Biochemist: The target is a PD(D/E)XK endonuclease domain-containing protein from Halobacteria.

Target sequence: MGESHPKAQGQKSEAAVLHELVQRNLTVLEPFGDNERYDFVVEIDDSFQRFQVNTGRLENGRVQFETRSSGTLTRKVKKEGYEGDADYFAVYSPDLEETYVVSVAEAPETTMGLRVEETEKSSPNINWAEDYHIDTWREEVA

Starting nanobody, numbered sequentially: QVQLVESGGGLVQPGRSLRLSCAASGYSIIGNKMAWYRQAPGKQRELVASISSVGRADYADSVKGRFTISRDNGKNTVYLQMNSLKPEDTAVYYCNVMNSDYWGQGTQVTVSS

Predicted starting complex, target first:
Amino acid sequence: MGESHPKAQGQKSEAAVLHELVQRNLTVLEPFGDNERYDFVVEIDDSFQRFQVNTGRLENGRVQFETRSSGTLTRKVKKEGYEGDADYFAVYSPDLEETYVVSVAEAPETTMGLRVEETEKSSPNINWAEDYHIDTWREEVA
Amino acid sequence: QVQLVESGGGLVQPGRSLRLSCAASGYSIIGNKMAWYRQAPGKQRELVASISSVGRADYADSVKGRFTISRDNGKNTVYLQMNSLKPEDTAVYYCNVMNSDYWGQGTQVTVSS
Repeated sequence: MGESHPKAQGQKSEAAVLHELVQRNLTVLEPFGDNERYDFVVEIDDSFQRFQVNTGRLENGRVQFETRSSGTLTRKVKKEGYEGDADYFAVYSPDLEETYVVSVAEAPETTMGLRVEETEKSSPNINWAEDYHIDTWREEVA
Repeated sequence: QVQLVESGGGLVQPGRSLRLSCAASGYSIIGNKMAWYRQAPGKQRELVASISSVGRADYADSVKGRFTISRDNGKNTVYLQMNSLKPEDTAVYYCNVMNSDYWGQGTQVTVSS
């Protein structure tokens, strides 16, 4: 049986992330209009952080998500990154029903994988999903 | 304006230790994976160590057991403790917000008798 349509999943992912943010007593603001490349603004102490919600799919032991969007035709050579337009990706995994928070600054230009399956050898290049879990992030910004 | 400023490099004899610091300003390291890279003359820059936002440290095989990366989020600073230094460790060491274009200017480490 097919999965939900991409638009429906995107809406579910946004709702899931919103739920997680509100459950953690964070103030969430939405931009007026649809011209911004982020879905939410979260107030953390005296700062405002821009969140782009992405759906992450479990593939080959990793939660994979896109870190770029298709831009205007003037950017058709490469997909445009979110640097300067958002501060974090909030990644919802429908496969795991988990939410992750990843700084836009450290996201690769195209896609990023958060590893959930154990490996016998760790290396500095592995982005372990549990290190990006929303609870981990929440404790760090508390 | 984002700045990463490395310090603590120098000339030392083999077997000695150095501690590198990377102070960030204009950008919070909280919530970010941080890395140390190094580049010897004529060679490609290589990843030496990384530390996740929660303090999970990982190392290249060539330095494992000798180097220790750490972070102090309160001081917005990352450290690299380098023990049992070898001539092969001679390089310019760079601090980096992992996968980003945010790099420091580098600090020279020279290990020579």

Structural biologist: All structures here are computed rather than measured, as is every verdict on whether binding rises, falls or holds.

Biochemist: The first step changes the nanobody's tyrosine 27 to histidine and isoleucine 30 to valine, both in CDR1. What happens?

Structural biologist: Predicted binding is essentially unchanged. Tyr27 hydrogen-bonds to the target's Ser103 and rests against Ala105, which histidine only grazes. The shorter Val30 loses Ile30's contact with target Glu140. These contacts appear dispensable, and the starting sequence remains the working design.

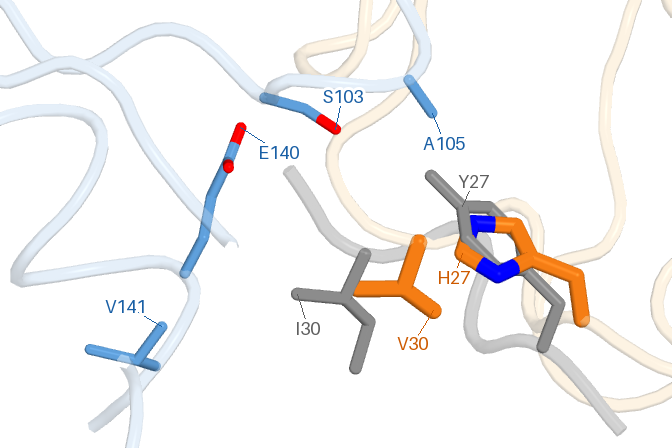
Tyrosine 27 to histidine and isoleucine 30 to valine near target Ser103, Ala105 and Glu140, with old side chains gray, new ones orange and target residues blue. Only one of the repeated predictions is pictured each time, with dashes for its possible hydrogen bonds; only those that persist from model to model count as bonds in the text.

Biochemist: And tyrosine 27 to histidine alone?

Structural biologist: Again, predicted affinity holds level. His27 makes no lasting target contact, suggesting that tyrosine's hydroxyl adds little. We keep Tyr27.

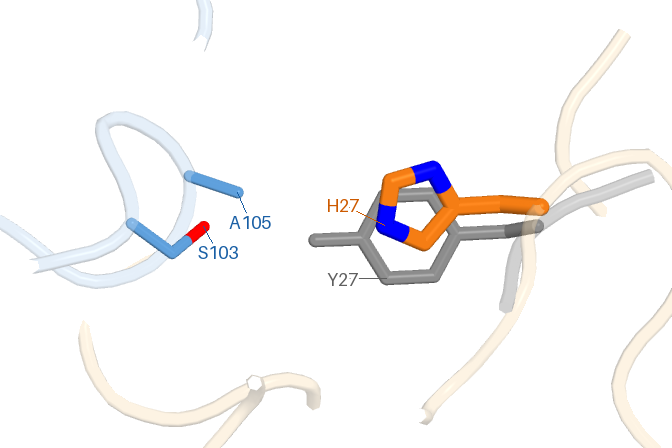
Tyrosine 27 to histidine, with target Ser103 and Ala105.

Biochemist: What about glycine 31 to arginine in CDR1, with aspartate 58 to threonine in CDR2?

Structural biologist: The pair is expected to hurt badly. Gly31 lies close to target Ser103, Glu106 and Glu140, while Asp58 hydrogen-bonds to Ser122 and touches Ser123 and Pro124. The variant cannot be placed reliably on the target. Arginine may be too large, or threonine a poor replacement for the carboxylate; neither can be singled out.

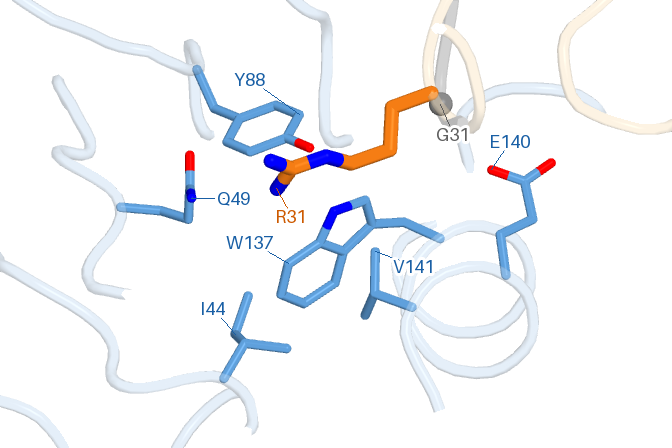
Glycine 31 to arginine, overlaid on the earlier pose, near target Tyr88, Trp137, Glu140 and Val141.

Biochemist: Serine 52 to lysine, in CDR2?

Structural biologist: Predicted binding is far weaker. Ser52 hydrogen-bonds to target Asp131, and with lysine no dependable complex emerges. Opposite charges look attractive, but a long side chain probably cannot fit where a short hydroxyl already reaches.

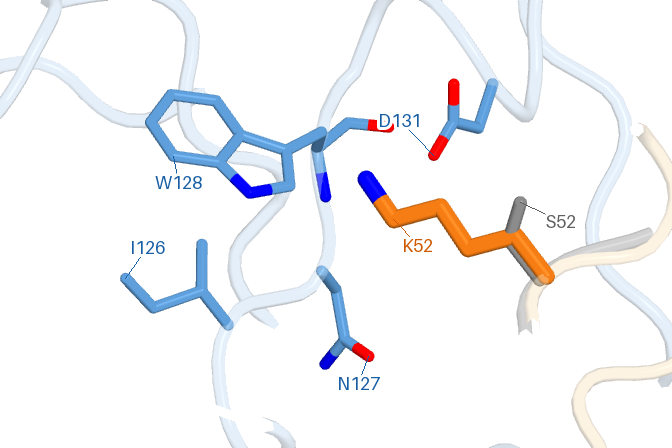
Serine 52 to lysine, overlaid on the earlier pose, with target Ile126, Asn127, Trp128 and Asp131.

Biochemist: Isoleucine 30 to arginine, together with serine 50 to leucine in CDR2?

Structural biologist: That is a much poorer predicted binder. Ile30 leans on target Glu140, and Ser50 hydrogen-bonds to the backbone of Pro124. The variant has no trustworthy binding position, and this step cannot apportion the blame.

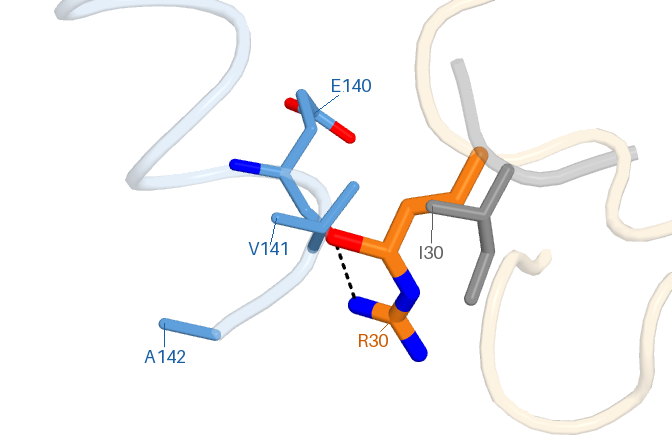
Isoleucine 30 to arginine, with target Glu140, Val141 and Ala142.

Biochemist: How does lysine 33 to phenylalanine, in CDR1, fare?

Structural biologist: Predicted affinity is far lower. Lys33 hydrogen-bonds to target Asn127 and the backbones of Pro124 and Ile126, while its own backbone bonds to Glu106. Phenylalanine's ring cannot donate hydrogen bonds to that loop, which may be why the model finds no convincing arrangement.

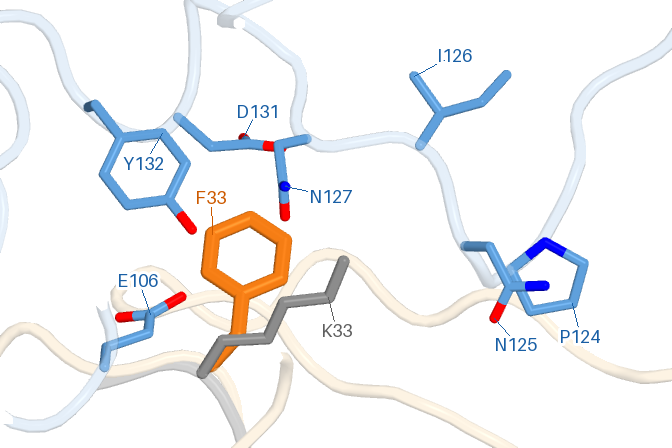
Lysine 33 to phenylalanine, with target Glu106, Pro124, Ile126 and Asn127.

Biochemist: Arginine 56 to serine, in CDR2?

Structural biologist: Predicted binding is sharply reduced. Arg56 forms salt bridges with target Glu130 and Asp131 and lies against Trp128. With serine the complex becomes uncertain, plausibly because both charge and reach are gone.

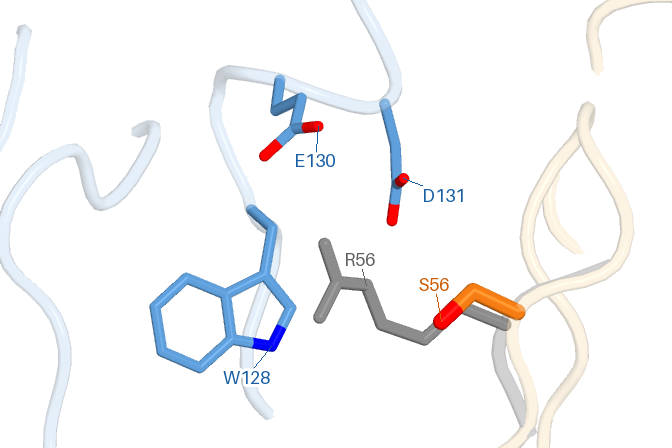
Arginine 56 to serine, with target Trp128, Glu130 and Asp131.

Biochemist: Tyrosine 27 to asparagine?

Structural biologist: Predicted binding stays about the same. Asn27 holds on to neither Ser103 nor Ala105 of the target, so an aromatic ring seems unnecessary here.

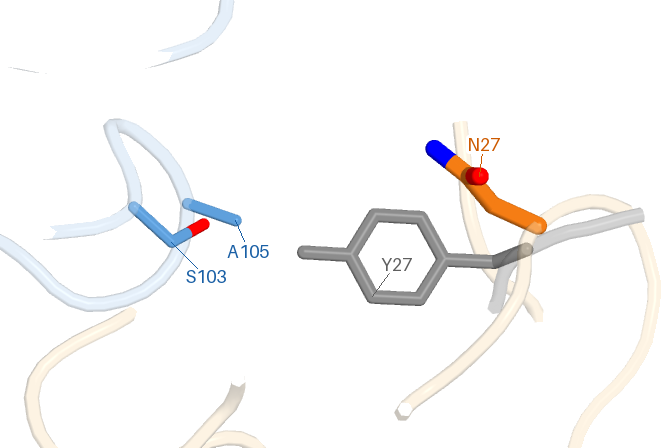
Tyrosine 27 to asparagine, with target Ser103 and Ala105.

Biochemist: And serine 50 to leucine by itself?

Structural biologist: It is expected to hurt severely. Leucine lacks the hydroxyl that bonds to target Pro124's backbone, probably crowds that loop, and yields no reliable placement. It could account for the earlier paired loss, leaving Arg30's effect unknown. The working design is still the starting sequence.

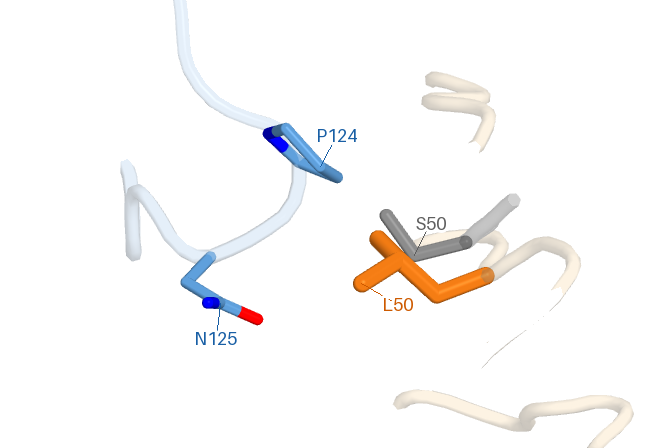
Serine 50 to leucine, with target Pro124 and Asn125.

Biochemist: Asparagine 32 to leucine, in CDR1?

Structural biologist: Predicted binding is improved, and this becomes the working design. Asn32's hydrogen bond to target Ser103 disappears, as does Tyr27's. Leu32 only brushes Ser103, Ala105 and Glu106, but the nanobody's Val97, in CDR3, now settles against Glu106. A nonpolar residue may seat these loops better, though the contacts explain the gain only partly.

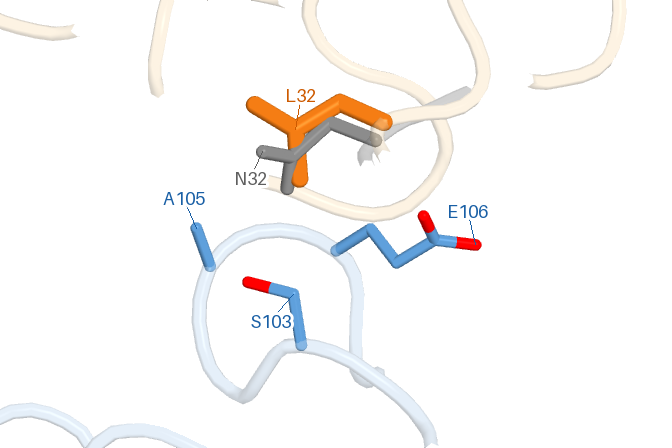
Asparagine 32 to leucine, with target Ser103, Ala105 and Glu106.

Biochemist: On that background, glycine 31 to threonine?

Structural biologist: Predicted affinity is higher, so Thr31 joins Leu32 in the working design. Glycine skims target Glu106 and Glu140; threonine also lightly reaches Tyr88, Ser103, Trp137 and Val141. A compact side chain seems to fill a gap that might not accommodate arginine.

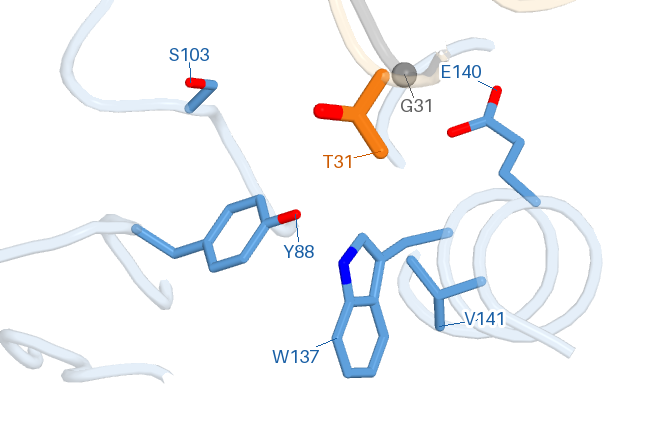
Glycine 31 to threonine, with target Tyr88, Ser103, Trp137, Glu140 and Val141.

Biochemist: Isoleucine 30 to serine, with leucine 32 to serine?

Structural biologist: Predicted binding is much weaker, so both are discarded. Ser30 scarcely reaches target Glu140, Ser32 loses the light touch on Ala105, and the nanobody's Val97 leaves Glu106. A new hydrogen bond from its Thr31 to target Tyr88 does not compensate. Lost nonpolar bulk may be responsible, at either position or both.

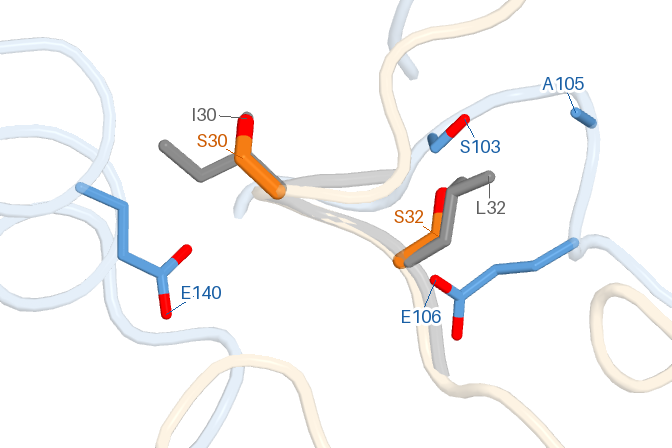
Isoleucine 30 to serine and leucine 32 to serine, with target Ser103, Ala105, Glu106 and Glu140.

Biochemist: Tyrosine 27 to alanine?

Structural biologist: Predicted affinity hardly moves. In the current working design Tyr27 again hydrogen-bonds to target Ser103, while alanine makes no persistent contact. As with histidine and asparagine, losing that bond seems harmless. Tyr27 stays.

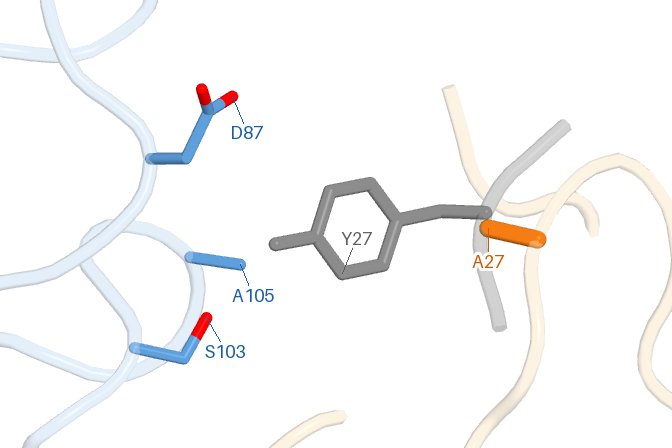
Tyrosine 27 to alanine, with target Asp87, Ser103 and Ala105.

Biochemist: Lysine 33 to tryptophan?

Structural biologist: It is a far poorer predicted binder, so lysine stays. As with phenylalanine, no credible complex appears. A rigid indole presumably cannot reproduce the way lysine's slender chain and charged tip engage target Pro124, Ile126 and Asn127.

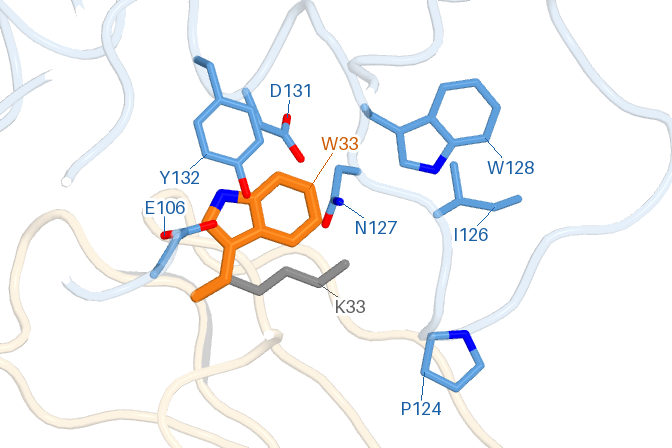
Lysine 33 to tryptophan, overlaid on the earlier pose, with target Glu106, Pro124, Ile126 and Asn127.

Biochemist: Serine 28 to threonine in CDR1, with valine 54 to proline in CDR2?

Structural biologist: The pair is expected to help, and both are kept. Neither serine nor threonine at 28 engages the target consistently. In the working design Val54 touches target Asp131, whereas Pro54 also meets Thr136. Proline might stiffen CDR2 in a suitable shape, but neither substitution is tested alone, so the credit stays with the pair.

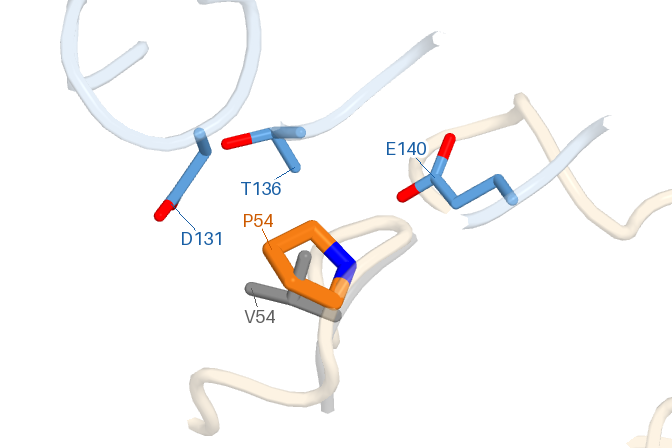
Valine 54 to proline, with target Asp131, Thr136 and Glu140.

Biochemist: Which design is best overall?

Structural biologist: This latest one, carrying Thr28, Thr31, Leu32 and Pro54. Its interface is confidently modelled, and its predicted binding is far stronger than at the start.

Final sequence: QVQLVESGGGLVQPGRSLRLSCAASGYTIITLKMAWYRQAPGKQRELVASISSPGRADYADSVKGRFTISRDNGKNTVYLQMNSLKPEDTAVYYCNVMNSDYWGQGTQVTVSS

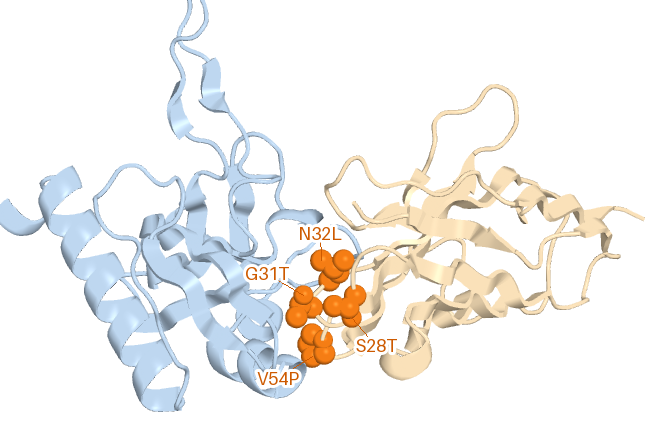
The final complex, with the target pale blue, the nanobody pale orange and the side chains that differ from the start as orange spheres.

Biochemist: So what does this target want from a binder?

Structural biologist: The predictions favor preserving a polar core. The nanobody's Lys33 and small Ser50 supply hydrogen bonds to the target loop around Pro124, while short Ser52 and long, positive Arg56 engage the acidic patch at Glu130 and Asp131. Asp58 also meets that loop, though its individual importance is unresolved.

Around this core, they favor modest fitting changes: compact threonine at 31 against target Tyr88, nonpolar leucine at 32, and proline at 54 paired with threonine at 28. Position 27 tolerates varied side chains. They argue against aromatics at 33, bulk at 50 or 52, a short neutral residue at 56, and serines at 30 and 32 together.